Nanobody variants against a bacterial tetratricopeptide TPR_2 repeat protein

Target sequence: MKGYRGVFSKMGENLLERYVEDLLKELQEKPNDVDLMMKLGVAYVRLKKIEEARNIYKKLKELDPHKAKELLDMIYEL

Starting nanobody (VHH) sequence: QLQLVESGGGLVQAGGSLRLSCTASGRSIYSGWFRQGPGKEREFVARIDNVFGFTYYADSVKGRFTISRDNAKNTLYLQMNSLKSEDTAVYYCAASNSLKIAPPEVYDSWGKGTRVTVSS

Structure prediction before any mutation:
Amino acid sequence: MKGYRGVFSKMGENLLERYVEDLLKELQEKPNDVDLMMKLGVAYVRLKKIEEARNIYKKLKELDPHKAKELLDMIYEL
Amino acid sequence: QLQLVESGGGLVQAGGSLRLSCTASGRSIYSGWFRQGPGKEREFVARIDNVFGFTYYADSVKGRFTISRDNAKNTLYLQMNSLKSEDTAVYYCAASNSLKIAPPEVYDSWGKGTRVTVSS
């Protein structure tokens, strides 16, 4: 069970990592798109990449404080 | 694949500083530096996110090395301070679109390397 659960977690993590990579590609072209930033911040939280999520919060706060607050709440709720 | 060309390597005394440069033929999500010392495997040194400028460092260089880039010149830099003999290596510029930081196999573009020798 332990190895099988590890395989499923790894496959799901890989898909979420690819989603993040695609979001980053879109953000290269639209660097101030707050909806894409929020999606990216949420994806980082789900990947347990909390430092990256906090960095997105800092960028997002300058553009959309309401979305930034939502992301911050998700970071501390775990 | 991107064309990556490093420069700035050389001989430097321990405690000294050196700045490496890497020019790229195009864009990637991540740019980074790896190094390969004598008899060692290629190891991660630093990475910068080309979208937001977030940086990541290997523990062995944290606080001593600074990665940066100039987007207008499509150029990546590695400022190396407080150099030690164990920093002696061939330094490689690399590019990737993968979220994974340290494994060299996720980097799909590589420079030829520039040699750094730190003498005691």

The site on the target, a bacterial TPR_2 repeat protein, was mostly helical. It comprised a hydrophobic patch (Val20, Leu24, Leu27, Met37, Leu40, Ile56) and polar residues including Glu17, Glu21, Lys25, Gln28, Glu29, Glu52, Asn55 and Lys59. All structures and effects on binding reported here were computed, not measured in an experiment.

Each variant was made from the incumbent, the best design up to that point, and compared with it. Mutated residues belong to the binder, and the residues they touched belong to the target. Numbering is sequential along each chain and follows no antibody scheme.

1. Tryptophan in place of Asn97 was combined with glutamate in place of Lys100. Asn97 had rested against Lys25, and Lys100 had grazed Glu17. With both mutations present, the binder's hold was predicted to loosen greatly. No reliable binding mode emerged. Crowding by tryptophan or repulsion between glutamate and Glu17 could have been responsible.

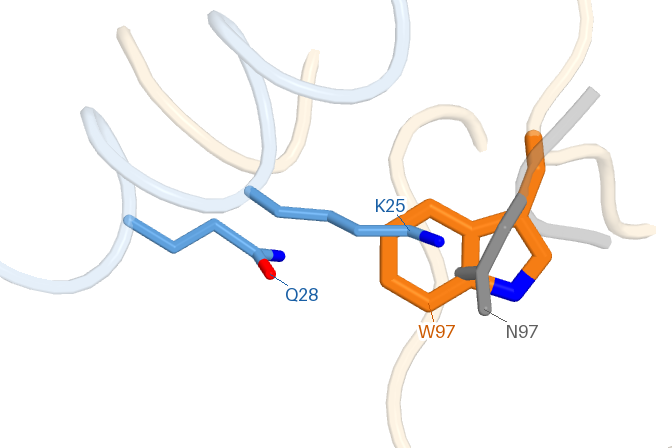
Tryptophan in place of Asn97, with the old side chain gray, the new one orange, and target Lys25 and Gln28 blue. Only one of the repeated predictions is pictured each time, with dashes for its possible hydrogen bonds; only those that persist from model to model count as bonds in the text.

2. Phenylalanine in place of Tyr30 was combined with glutamate in place of Asp49. Tyr30 had only brushed Leu24 and Tyr44, and Asp49 had lacked a consistent partner. This variant was expected to bind more tightly, and it became the incumbent. Both new side chains lay against Leu24. Removing a hydroxyl and lengthening the acidic side chain may each have helped cover this leucine, but their effects were not separated.

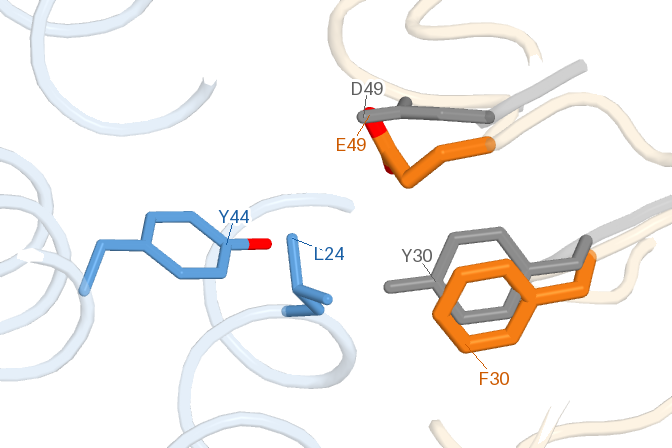
Phenylalanine in place of Tyr30 and glutamate in place of Asp49, with target Leu24 and Tyr44.

3. Valine was put in place of Leu99, which had touched Glu17, Val20 and Glu21 and made a backbone hydrogen bond with Glu21. Carrying valine, the binder was predicted to bind far worse than the incumbent. Its position on the target was uncertain. The shorter side chain may have failed to reach Val20.

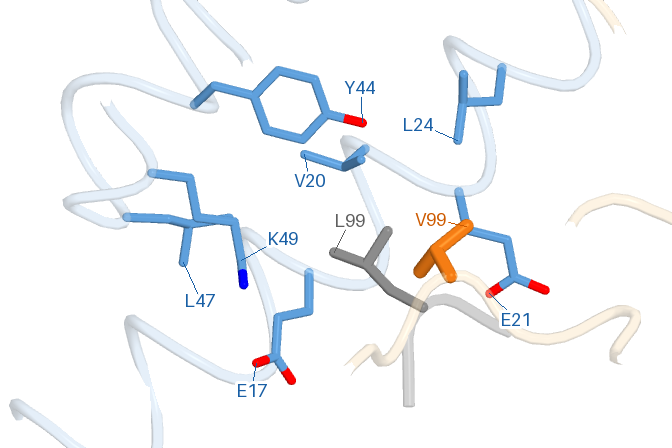
Valine in place of Leu99, with target Glu17, Val20, Glu21 and nearby residues.

4. Methionine was put in place of Phe30, whose ring had met Leu24. The computed effect on binding was strongly negative, and no dependable complex was obtained. Although hydrophobic, a flexible chain was perhaps a poor substitute for a rigid, flat ring.

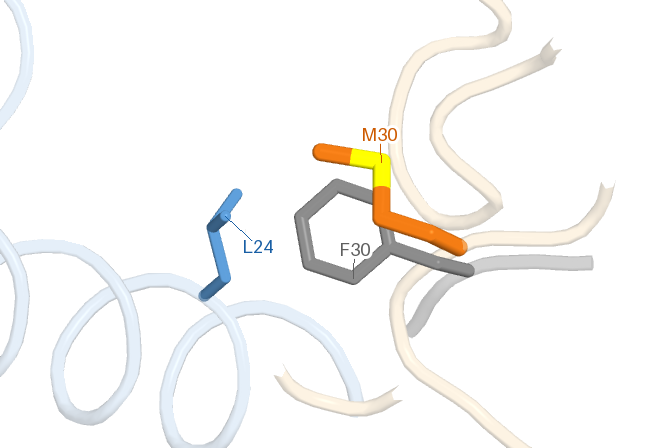
Methionine in place of Phe30, with target Leu24.

5. Lysine was put in place of Ser28, which had formed a backbone hydrogen bond with Gln28. With lysine present, the modelled hold loosened sharply, and the binder could not be placed reliably. A backbone bond need not depend on the side chain, so the earlier contact did not explain the loss.

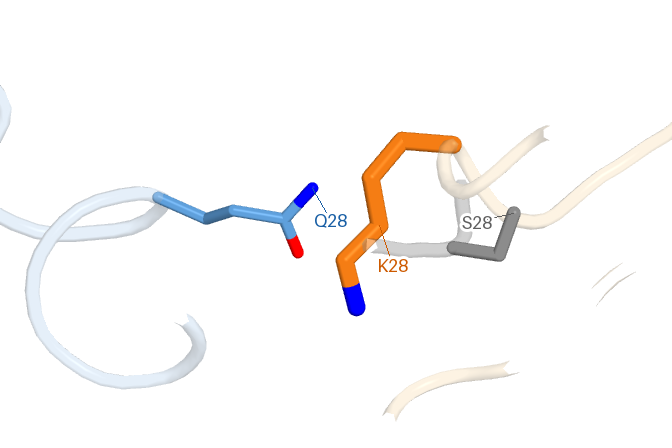
Lysine in place of Ser28, overlaid on the earlier design's pose, with target Gln28.

6. Valine in place of Leu99 was paired with arginine in place of Lys100. In the incumbent, Leu99 had contacted Glu17, Val20 and Glu21, and Lys100 had formed a salt bridge with Glu17. The variant was expected to bind much more weakly, and its contacts were unresolved. Valine alone had been similarly damaging, so arginine could not be judged.

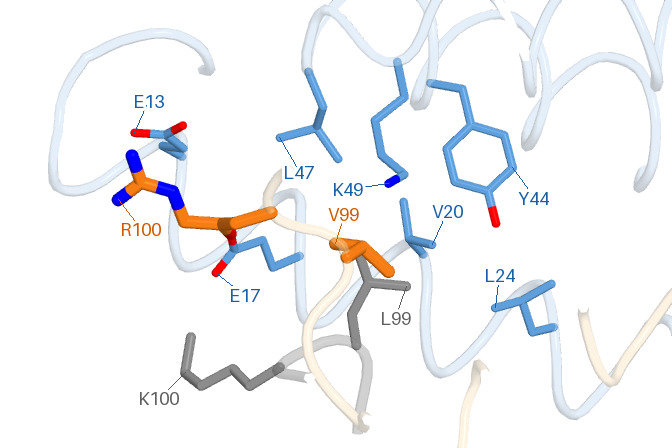
Valine in place of Leu99 and arginine in place of Lys100, with target Glu13, Glu17, Val20 and nearby residues.

7. Tryptophan was put in place of Ile29, which had lain against Leu24 and Lys25. Carrying tryptophan, the binder was predicted to bind far worse. No well-defined complex resulted, possibly because the indole was too bulky to sit against this helix.

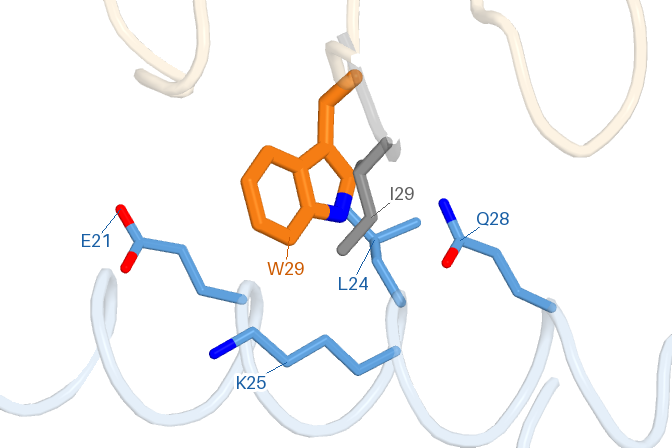
Tryptophan in place of Ile29, with target Glu21, Leu24, Lys25 and Gln28.

8. Tryptophan was put in place of Leu99, the residue lying over Glu17, Val20 and Glu21. The predicted effect was strongly negative, and the binding geometry was uncertain. Together with the valine result, this suggested a space that tolerated little change in size.

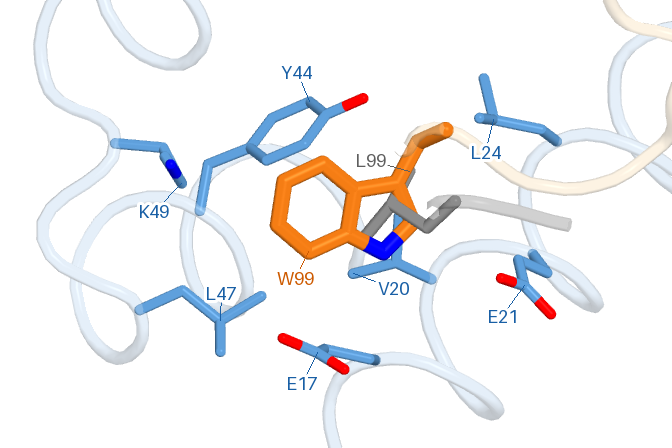
Tryptophan in place of Leu99, with target Glu17, Val20, Glu21 and nearby residues.

9. Aspartate was put in place of Phe52, which had contacted Leu24, Leu27, Met37, Leu40, Ile56 and Lys59 and made a backbone hydrogen bond with Asn55. With aspartate present, the hold was predicted to weaken greatly. No trustworthy arrangement of the chains was found. The mutation probably removed a hydrophobic anchor and introduced a charge that was costly to bury.

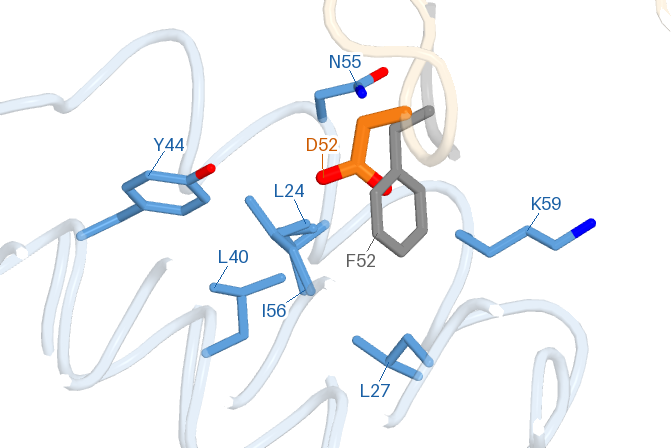
Aspartate in place of Phe52, overlaid on the earlier design's pose, with target residues including Leu24, Leu27, Leu40 and Ile56.

10. Lysine was put in place of Leu99, which had touched Glu17, Val20 and Glu21. The variant was expected to bind much more weakly than the incumbent, and it had no settled orientation. Despite the neighbouring target glutamates, this position appeared to need nonpolar packing more than a complementary charge.

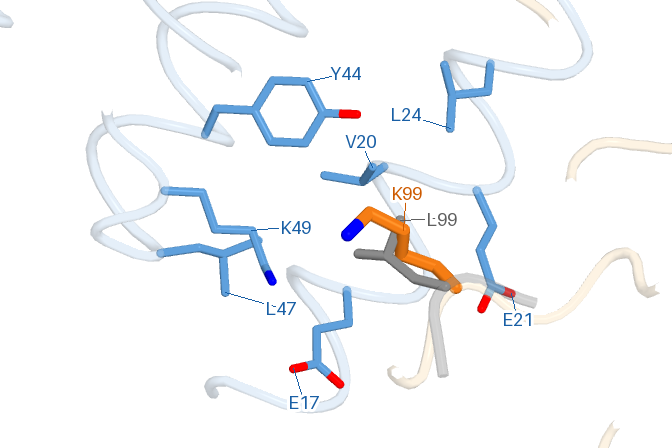
Lysine in place of Leu99, with target Glu17, Val20, Glu21 and nearby residues.

11. Glutamate was put in place of Ile29, a neighbour of Leu24 and Lys25. Carrying glutamate, the binder was computed to bind far worse. Its contacts could not be assigned. Any attraction to Lys25 was presumably outweighed by placing a carboxylate beside Leu24 and near the acidic Glu21.

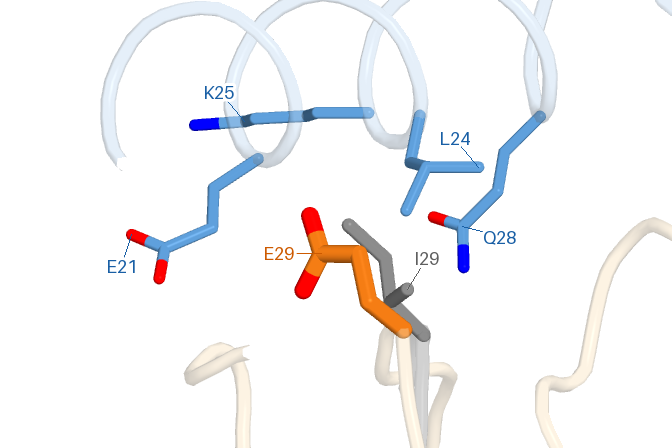
Glutamate in place of Ile29, with target Glu21, Leu24, Lys25 and Gln28.

12. Isoleucine was put in place of Val51, which had touched Leu27 and Gln28. The predicted effect on binding was positive, and the variant became the incumbent. Isoleucine kept those contacts and also reached Leu24, suggesting that its extra carbon covered more of the hydrophobic patch.

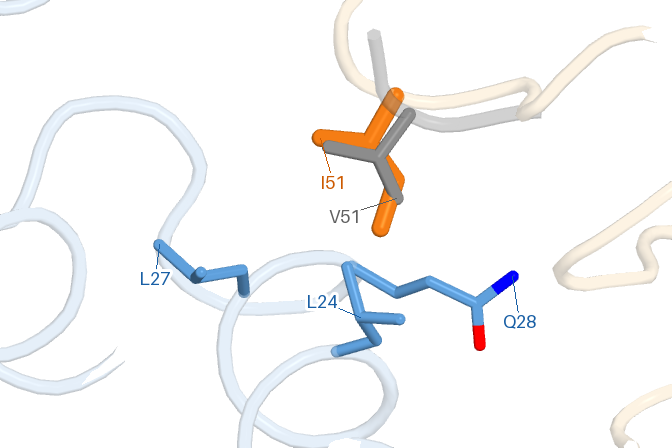
Isoleucine in place of Val51, with target Leu24, Leu27 and Gln28.

13. Arginine was put in place of Phe30, which had leaned on Leu24. With arginine present, the modelled hold loosened greatly, leaving no credible binding mode. Like methionine, arginine lacked the aromatic ring, and its charge was probably ill suited to a leucine surface.

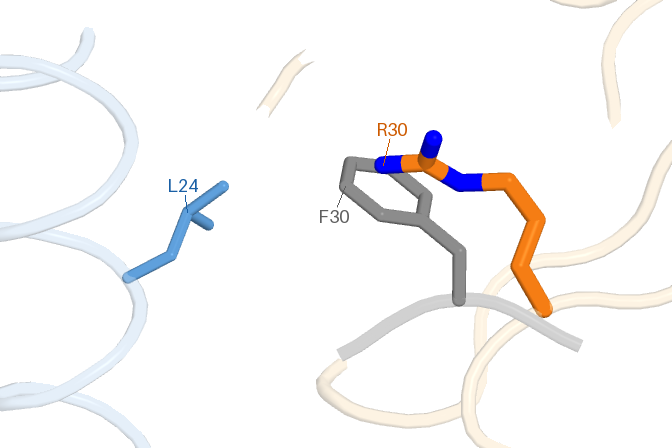
Arginine in place of Phe30, with target Leu24.

14. Asparagine in place of Phe52 was paired with arginine in place of Lys100. Phe52 had occupied the hydrophobic patch, and Lys100 had formed its salt bridge with Glu17. The variant was expected to bind far more weakly, and its interface was undefined. Loss of the ring was a plausible cause, given the aspartate result, but neither mutation was tested alone.

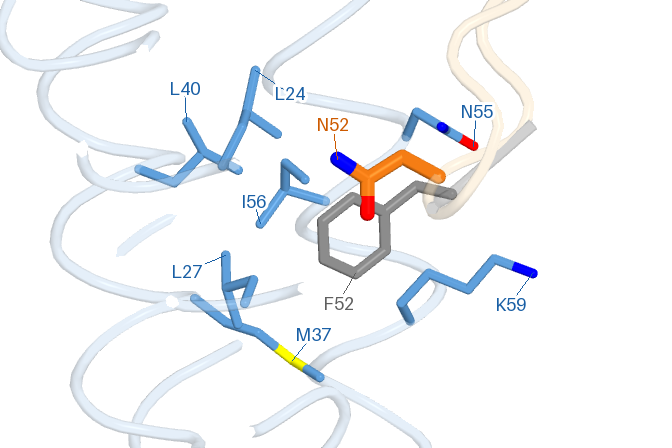
Asparagine in place of Phe52, with target residues including Leu24, Leu27, Met37, Leu40 and Ile56.

15. Asparagine was put in place of Lys100, the salt-bridge partner of Glu17. Carrying asparagine, the binder was predicted to bind far worse. The new residue made no lasting contact. Elsewhere, binder Phe52 lost Leu24, and binder Phe54 exchanged Glu51 and Glu52 for Ile56. A short, neutral amide could not replace the ion pair, which may also have steadied the wider interface.

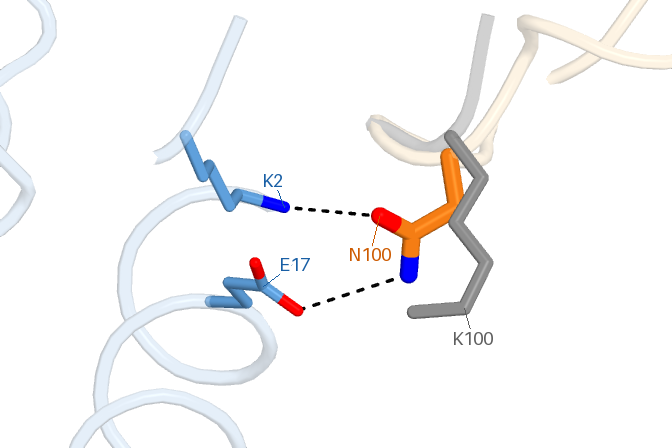
Asparagine in place of Lys100, with target Lys2 and Glu17.

16. Isoleucine was put in place of Leu99, which had contacted Glu17, Val20 and Glu21. The computed effect was negative, though less so than for the other replacements here. Isoleucine retained these contacts and the backbone hydrogen bond with Glu21, and binder Ser98 gained a hydrogen bond to Glu21. However, binder Phe52 lost Leu24 and Leu40, while binder Phe54 traded Glu51 for Ile56. Branching next to the backbone, a feature shared with valine, may have shifted how the binder sat.

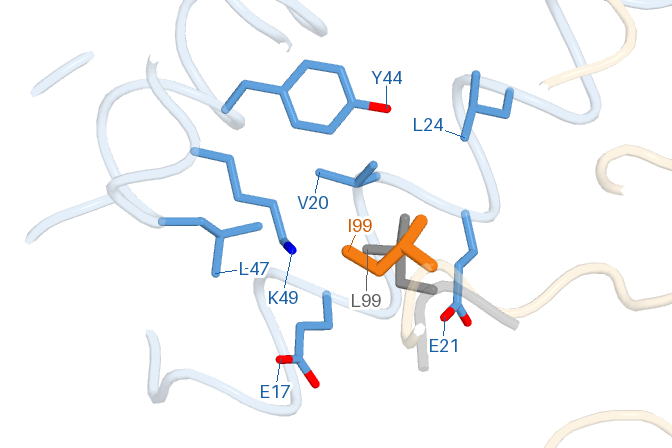
Isoleucine in place of Leu99, with target Glu17, Val20, Glu21 and nearby residues.

17. Phenylalanine was put in place of Ser98, which had only skimmed Glu21. With phenylalanine present, the hold was predicted to loosen greatly. The ring rested on Glu21, binder Arg47 gained a salt bridge with Glu52, and binder Leu99 reached Tyr44. Binder Arg27 and Ser28, however, lost their hydrogen bonds with Gln28, and binder Phe52 lost Leu24. The added bulk seemed to tilt the binder away from more valuable contacts.

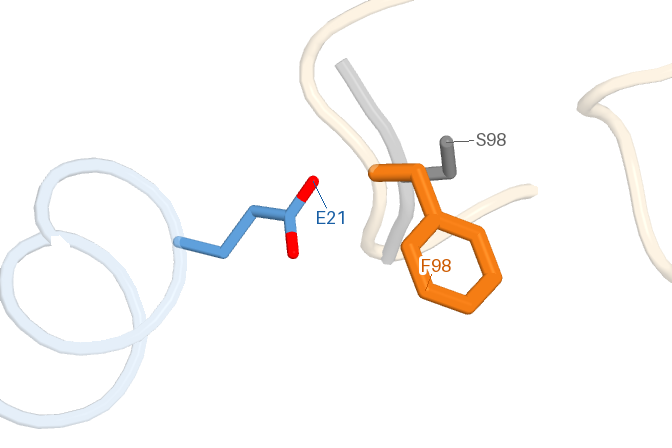
Phenylalanine in place of Ser98, with target Glu21.

18. Leucine was put in place of Ile29, which in this incumbent had touched Leu24, Lys25 and Gln28. The variant was expected to bind far more tightly, and it became the incumbent. Leucine kept Leu24 and Lys25 and met Glu21 instead of Gln28. Binder Arg27 lost its hydrogen bond to the Gln28 backbone, and binder Asn97 lost Lys25. Moving the branch point outward probably improved the fit against the helix, although the contacts alone did not explain so large a gain.

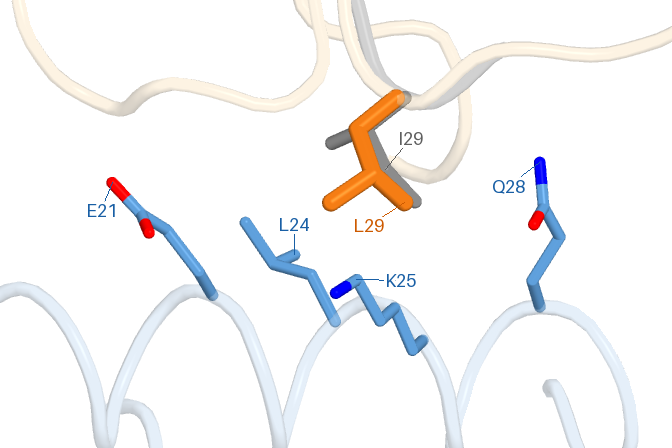
Leucine in place of Ile29, with target Glu21, Leu24, Lys25 and Gln28.

19. Leucine was put in place of Phe52, which had engaged Leu24, Leu27, Met37, Leu40, Ile56 and Lys59. Carrying this mutation, the binder was predicted to bind far worse. Leucine retained Leu27, Ile56 and Lys59 but lost Leu24, Met37 and Leu40, and the backbone hydrogen bond moved from Asn55 to Lys59. Hydrophobicity without the ring's reach was apparently insufficient.

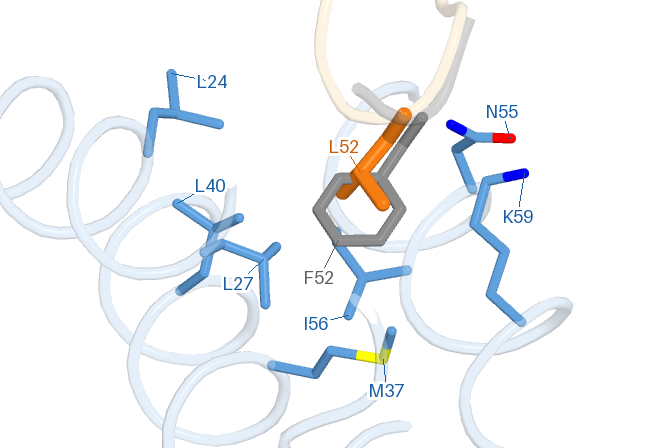
Leucine in place of Phe52, with target Leu24, Leu27, Met37, Leu40, Asn55, Ile56 and Lys59.

The best design overall was variant 18, which was predicted to bind far better than the start and had a confidently modelled interface. It carried phenylalanine in place of Tyr30, glutamate in place of Asp49, isoleucine in place of Val51 and leucine in place of Ile29.

Final nanobody sequence: QLQLVESGGGLVQAGGSLRLSCTASGRSLFSGWFRQGPGKEREFVARIENIFGFTYYADSVKGRFTISRDNAKNTLYLQMNSLKSEDTAVYYCAASNSLKIAPPEVYDSWGKGTRVTVSS

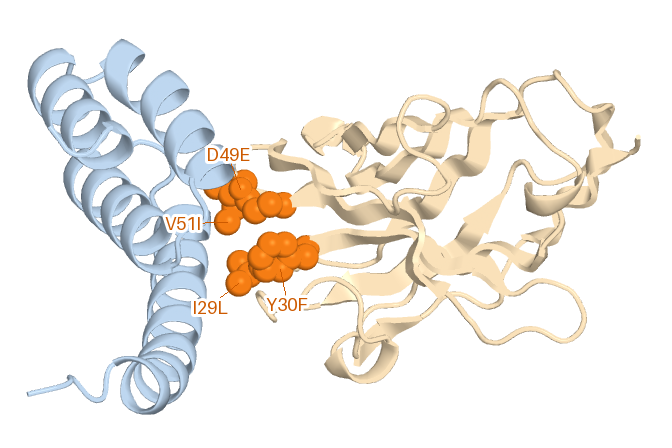
The whole final complex, with the target pale blue, the binder pale orange, and side chains that differ from the start as orange spheres.

The predictions favored a binder that surrounded target Leu24 with closely fitted, mostly nonpolar side chains. These were leucine at position 29, phenylalanine at 30 (introduced together with glutamate at 49), isoleucine at 51, and phenylalanine at 52, whose ring extended to target Met37 and Leu40. They also favored leucine at 99 against target Val20, lysine at 100 to pair with target Glu17, and small serines at 28 and 98. Around this core, binder Arg27 formed a salt bridge with target Glu29, and binder Phe54 and Tyr56 engaged target Glu52, although these positions were not varied.

The predictions disfavored charged side chains at binder positions 29, 30, 52 and 99, large aromatics at 29, 98 and 99, lysine at 28, and a short neutral residue at 100. They also argued against giving up the ring at 30 or 52, even for another hydrophobic residue. Shape mattered even between isomers, since leucine was preferred to isoleucine at both 29 and 99.